The target was an HTH dtxR-type domain-containing protein from the Terrabacteria group.

Target sequence: MQIHESAEDYLEKILMLREENGHVRSVEIANAMGYSKPSISIAMKHLRENGLVRMDTENFIYLTEEGEAIASRIYDRHQTLTQLFVKLGVPSDIAERDACKVEHDLSPESFAALKECSRRL

Starting nanobody, numbered sequentially rather than by an antibody scheme: QVQLVESGGGLVQAGGSLRLSCAASGSTSRIGNMGWYRQAPGKQREVVATSGRYRGDKYADSVKGRFTISRDNDKNTVDLQMNNLKPEDTADYYCRARQVLYEEPAKIYWGQGTQVTVSS

Predicted starting complex, target first:
Amino acid sequence: MQIHESAEDYLEKILMLREENGHVRSVEIANAMGYSKPSISIAMKHLRENGLVRMDTENFIYLTEEGEAIASRIYDRHQTLTQLFVKLGVPSDIAERDACKVEHDLSPESFAALKECSRRL
Amino acid sequence: QVQLVESGGGLVQAGGSLRLSCAASGSTSRIGNMGWYRQAPGKQREVVATSGRYRGDKYADSVKGRFTISRDNDKNTVDLQMNNLKPEDTADYYCRARQVLYEEPAKIYWGQGTQVTVSS
Repeated sequence: MQIHESAEDYLEKILMLREENGHVRSVEIANAMGYSKPSISIAMKHLRENGLVRMDTENFIYLTEEGEAIASRIYDRHQTLTQLFVKLGVPSDIAERDACKVEHDLSPESFAALKECSRRL
Repeated sequence: QVQLVESGGGLVQAGGSLRLSCAASGSTSRIGNMGWYRQAPGKQREVVATSGRYRGDKYADSVKGRFTISRDNDKNTVDLQMNNLKPEDTADYYCRARQVLYEEPAKIYWGQGTQVTVSS
């Protein structure tokens, strides 16, 4: 099982919630992703153990430099693929959902090619 | 420590244009979100437009189509082009920046403001 895909989704969500609110707590992640509190607790523990996030004494969640690098990379893929699908005529809700399915799997070479193609459209 | 300096305010006739500029100086690494807010006399400060690294540009409904935010990430500046100005746009305009730090709470900075007055 590829743990990185699930971890990458959490990191991307943390990045987006930080952009929206300036801060992130585990309850906001749970609400945004529709997951249970125990599931989020397990995921955050895993992210902490891998050095990707830190939690403070008030349960705010912060990205480490390594965590942010991963989150930013996946965010770029998500935005690029979503916009490509929209340019090709896919409705935005479907485009975003399908971008989520694809964004973890592309080689850097294939993603770079798709990004270039999207810029020309 | 980040300092924000606004410029470009002044008096303008209704229908006119102004361009506000905000420059960030000091320890400006990792400024993620910058934007413009305004406060008219007797009113609460409200968002006008923001530019983020991940959410793009956002505008208040009252200024859409008339105002354009633009940002230079290399210089850490954010400008607000205000066209077709109306008397209700009269306010003090404030620059705001959010500095994102690794493993720490973000820091919020405000400029001192620049006055815009739109006469009828």

All structures were generated by a model, and effects on binding were predicted from those interfaces rather than measured.

The first variant changed Arg55 to Thr in the binder's CDR2. The arginine had lain against target Met16, Glu19 and Glu20, with a backbone hydrogen bond to Glu19 and a salt bridge to Glu20. The mutation was predicted to improve binding and was kept. Threonine gave up the salt bridge and Met16 but added a hydrogen bond to Glu19, suggesting that a short polar side chain suited this acidic helix surface.

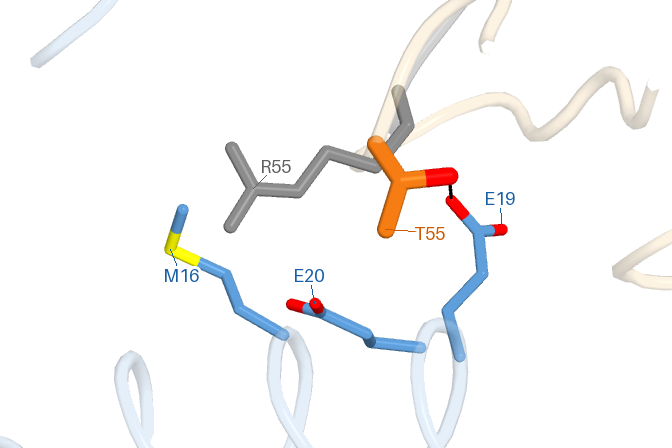
Arg55 to Thr beside target Met16, Glu19 and Glu20, with the old side chain in gray, the new in orange and target residues in blue. Only one of the repeated predictions is pictured each time, with dashes for its possible hydrogen bonds; the description keeps to bonds found in a majority of the models.

In CDR3, Glu103 was changed to Tyr. The glutamate had touched target Thr64 and formed backbone hydrogen bonds with the strand residues Arg54 and Leu63. Predicted binding was severely impaired, and Glu103 stayed. The variant could not be placed reliably on the target; a bulky ring may have disrupted the close approach to the strands.

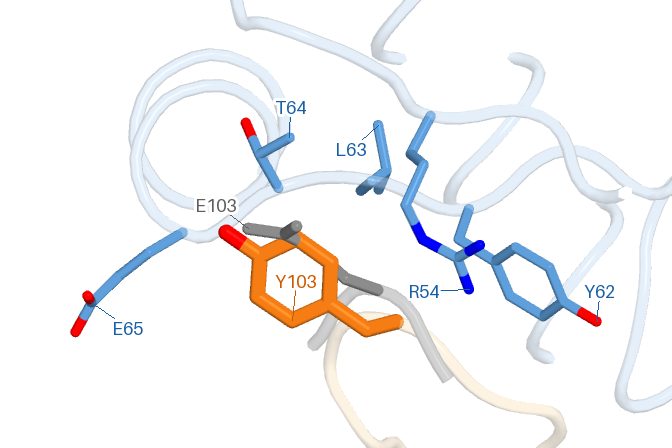
Glu103 to Tyr near target Arg54, Tyr62, Leu63, Thr64 and Glu65.

Val100, a CDR3 residue resting on target Arg18, was mutated to Asp. This left predicted binding essentially unchanged and was not adopted. Aspartate formed a salt bridge with Arg18, and binder Arg98 gained a hydrogen bond to that residue's backbone. The cost of stripping water from the charges may have offset these gains.

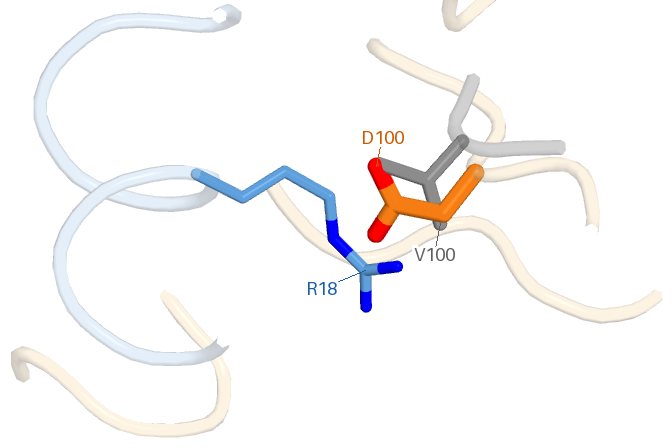
Val100 to Asp beside target Arg18.

One variant combined Gly52 to His, Tyr54 to Phe and Thr55 to His in CDR2. Gly52 had grazed target Glu19, Tyr54 had lain against Leu15, Glu19 and Tyr75, and Thr55 had contacted Glu19 and Glu20. The combination was predicted to impair binding greatly and was discarded. No dependable complex emerged. Two added rings might have crowded the target helix, but the individual effects could not be separated.

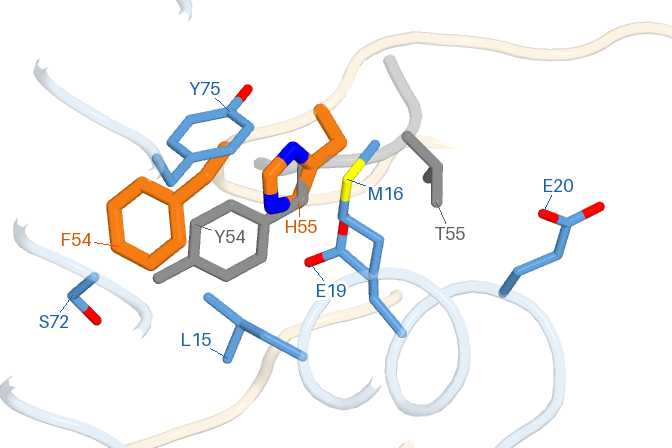
Tyr54 to Phe and Thr55 to His, overlaid on the earlier pose, near target Leu15, Met16, Glu19, Glu20, Ser72 and Tyr75.

Tyr102 in CDR3, which covered target Thr64, Glu65 and Glu68, was changed to Asp. A large impairment of binding was predicted, so the tyrosine remained. The model found no convincing placement. Losing the ring probably removed important packing, and a negative charge beside two glutamates may have added repulsion.

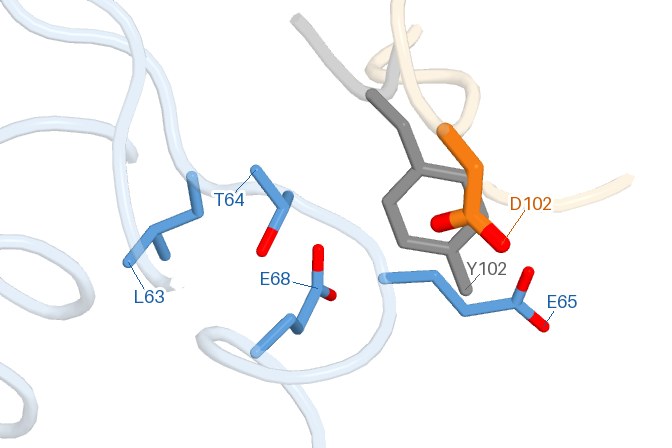
Tyr102 to Asp, overlaid on the earlier pose, near target Leu63, Thr64, Glu65 and Glu68.

Binder Val100, still against target Arg18, was next changed to Asn. Predicted binding improved, and this became the best design so far. Asparagine kept the same contact, so the contacts did not explain the gain. A neutral amide may have suited the polar surroundings without aspartate's charge penalty.

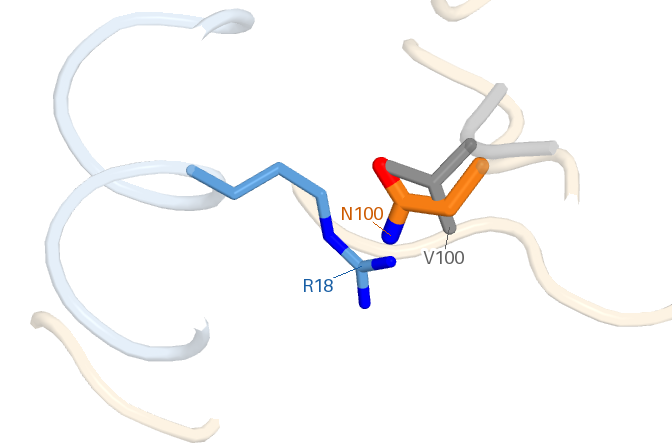
Val100 to Asn beside target Arg18.

Tyr54 to Leu altered the CDR2 residue that sat against target Leu15, Glu19 and Tyr75 and made a backbone hydrogen bond with Glu19. The mutation was predicted to improve binding and was carried forward. Leucine retained the packing, while the backbone bond moved to Tyr75. Binder Asn100 gained a hydrogen bond to Glu19, whereas Arg53 and Thr55 lost theirs. This mixed exchange offered no clear cause, but suggested that the patch did not require an aromatic ring.

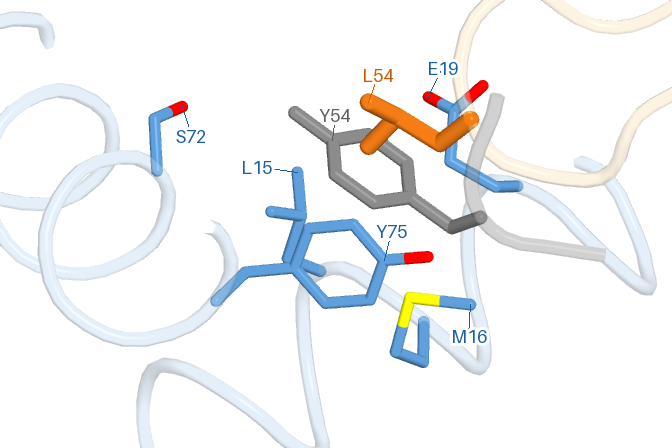
Tyr54 to Leu near target Leu15, Met16, Glu19, Ser72 and Tyr75.

Gly56, a CDR2 residue without persistent target contacts, was replaced with Pro. The prediction showed no appreciable change in binding, and glycine was retained. Proline also stayed clear of the target, and the loop apparently tolerated its rigidity.

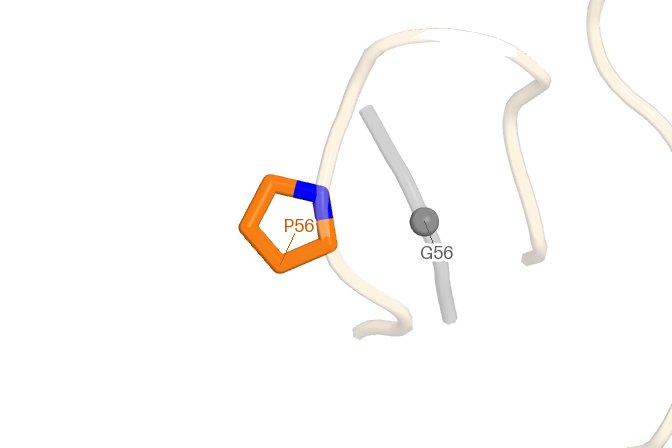
Gly56 to Pro, with no target residue close enough to be shown.

In CDR1, Arg30 was mutated to His. The arginine had formed a salt bridge with target Glu68 while lying near the similarly charged Arg18. This variant was predicted to impair binding sharply and was dropped. Histidine made no lasting contact. Shorter and mostly neutral, it probably could not pair with Glu68, a loss that outweighed any relief of repulsion.

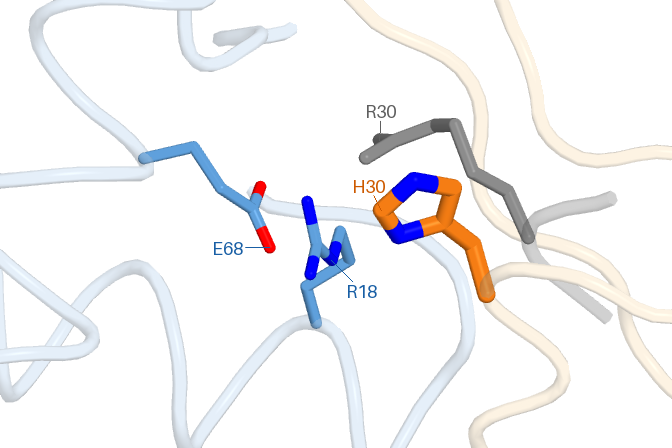
Arg30 to His near target Arg18 and Glu68.

Arg98 in CDR3 was changed to His. It had touched target Gly22 and hydrogen-bonded to the backbones of Arg18 and Glu19. Binding was predicted to be impaired, and the arginine stayed. Histidine contacted only Asn21. Binder Asn33 and Arg53 gained hydrogen bonds to Glu19 and Lys58 gained a salt bridge to Glu20, but Asn100 lost its bond to Glu19 and Glu103 its packing on target Arg54. Arginine's reach toward the end of the helix appeared hard to replace.

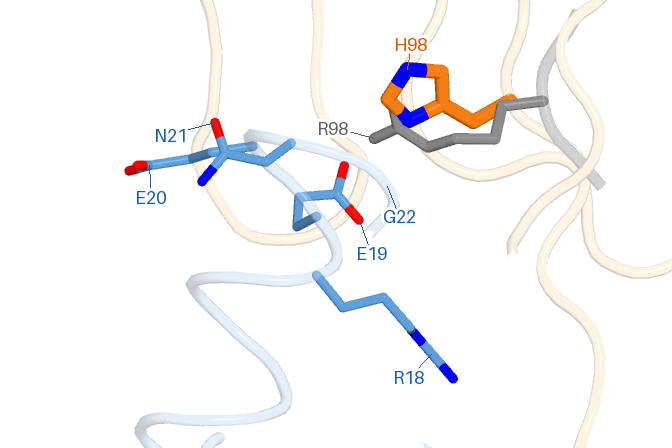
Arg98 to His near target Arg18, Glu19, Glu20, Asn21 and Gly22.

Ala106, in slight contact with the target's loop residue Gly22, was changed to Gly. This CDR3 mutation impaired predicted binding and was not kept. The contact disappeared, and added backbone flexibility may also have loosened the binder loop.

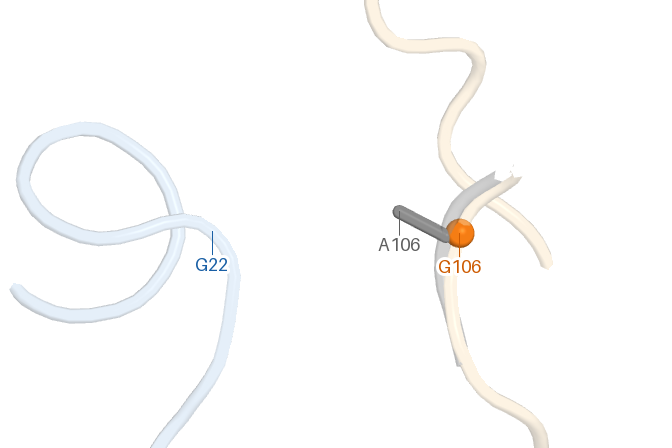
Ala106 to Gly beside target Gly22.

Binder Asn100, which now rested on target Arg18 and hydrogen-bonded to Glu19, was mutated to Arg. Severely impaired binding was predicted, and asparagine was retained. No reliable arrangement was obtained. A long, positive side chain probably crowded and repelled Arg18, which had accommodated the smaller Val, Asp and Asn.

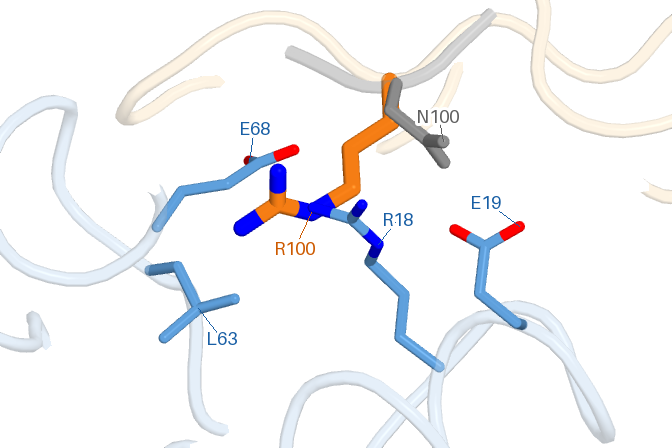
Asn100 to Arg, overlaid on the earlier pose, near target Arg18, Glu19, Leu63 and Glu68.

Binder Glu103 was then changed to Ile. It had packed against target Arg54 and Thr64, with backbone hydrogen bonds to Arg54 and Leu63. The variant was predicted to impair binding markedly and was set aside. As with tyrosine, its position on the target was uncertain. Backbone bonds alone did not explain this sensitivity; glutamate's flexibility or its charge near target Arg54 may have mattered.

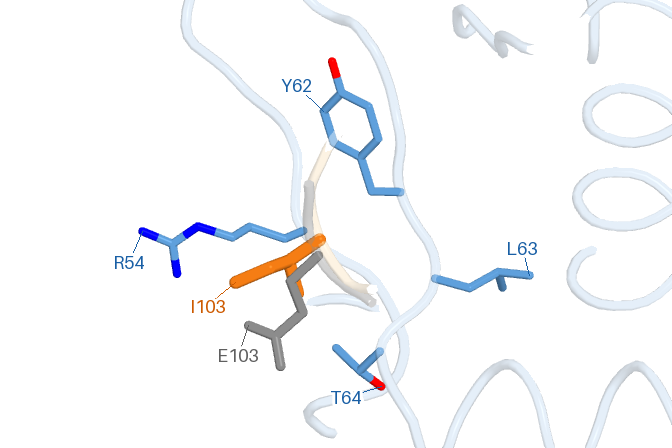
Glu103 to Ile near target Arg54, Tyr62, Leu63 and Thr64.

Tyr102 to Val replaced the binder's ring over target Thr64, Glu65 and Glu68 with a small branched group. Predicted binding was greatly impaired, and the mutation was rejected. No credible complex resulted. Because valine is neutral, charge repulsion was unlikely to be the whole explanation at this position.

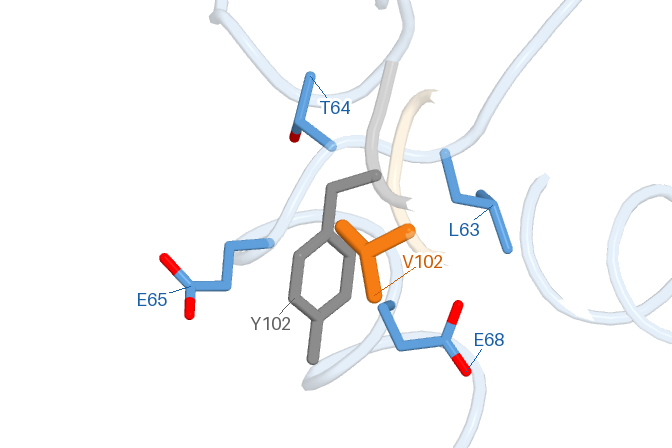
Tyr102 to Val near target Leu63, Thr64, Glu65 and Glu68.

Binder Tyr102, with the same three contacts, was also changed to Leu. Again a severe impairment was predicted, leaving the best design so far unchanged. This variant likewise lacked a reliable placement. Taken with Asp and Val, it suggested a need for tyrosine's broad ring or its hydroxyl, which a hydrophobic group alone could not meet.

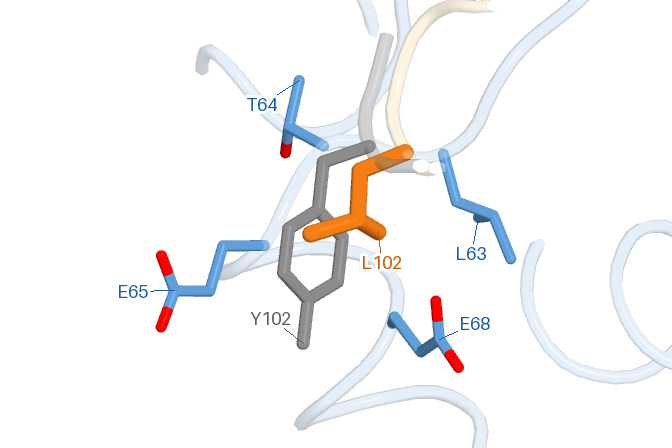
Tyr102 to Leu near target Leu63, Thr64, Glu65 and Glu68.

Another variant combined Leu54 to Tyr in CDR2 with Leu101 to Phe and Ala106 to Thr in CDR3. Leu54 had contacted target Leu15, Glu19 and Tyr75, Leu101 had made no sustained contact, and Ala106 had brushed Gly22. Together the mutations were predicted to improve binding, and all were kept. Tyr54 preserved the packing, with its backbone bond returning from Tyr75 to Glu19. Phe101 lightly touched Arg18, while Thr106 packed against Arg18 and hydrogen-bonded to the Gly22 backbone.

Elsewhere in this variant, binder Arg53 gained backbone hydrogen bonds with Glu19 and Tyr75 and a salt bridge with Asp76. Asn100 lost its bond to Glu19, and Glu103 its packing on target Arg54. The new polar contacts plausibly helped, but no single mutation could be credited, particularly since leucine had earlier been favored at position 54.

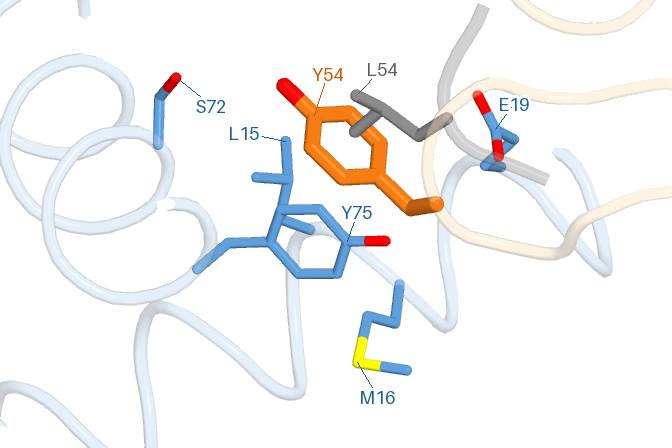
Leu54 to Tyr near target Leu15, Met16, Glu19, Ser72 and Tyr75.

This variant was the best overall, with a confidently modelled interface and much better predicted binding than the starting nanobody. It carried Arg55 to Thr, Val100 to Asn, Leu101 to Phe and Ala106 to Thr.

Final sequence: QVQLVESGGGLVQAGGSLRLSCAASGSTSRIGNMGWYRQAPGKQREVVATSGRYTGDKYADSVKGRFTISRDNDKNTVDLQMNNLKPEDTADYYCRARQNFYEEPTKIYWGQGTQVTVSS

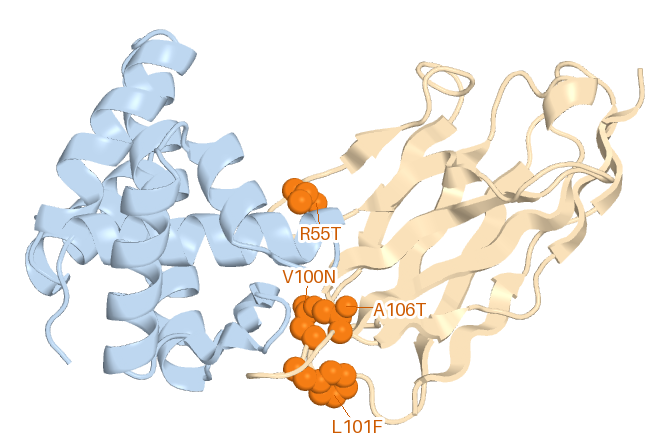
The final complex, with the target in pale blue, the binder in pale orange and side chains differing from the start as orange spheres.

Overall, the predictions favored a binder that kept Tyr102 over target Thr64, Glu65 and Glu68, Glu103 against the strands at target Arg54 and Leu63, and Arg30 paired with Glu68. Every replacement tested at these positions carried a large predicted cost. Binder Arg98 was also preferred to histidine near target Gly22. Along the target helix bearing Arg18 to Glu20, the predictions favored compact, neutral polar residues, namely Thr55 and Asn100. Binder position 54 accepted Leu or Tyr against target Leu15 and Tyr75, and Thr106 suited the Gly22 loop as part of a combined change. They argued against a long positive side chain at binder position 100, glycine at 106, and the combination of histidines at 52 and 55 with Phe54. An added salt bridge to target Arg18 brought no predicted benefit in itself.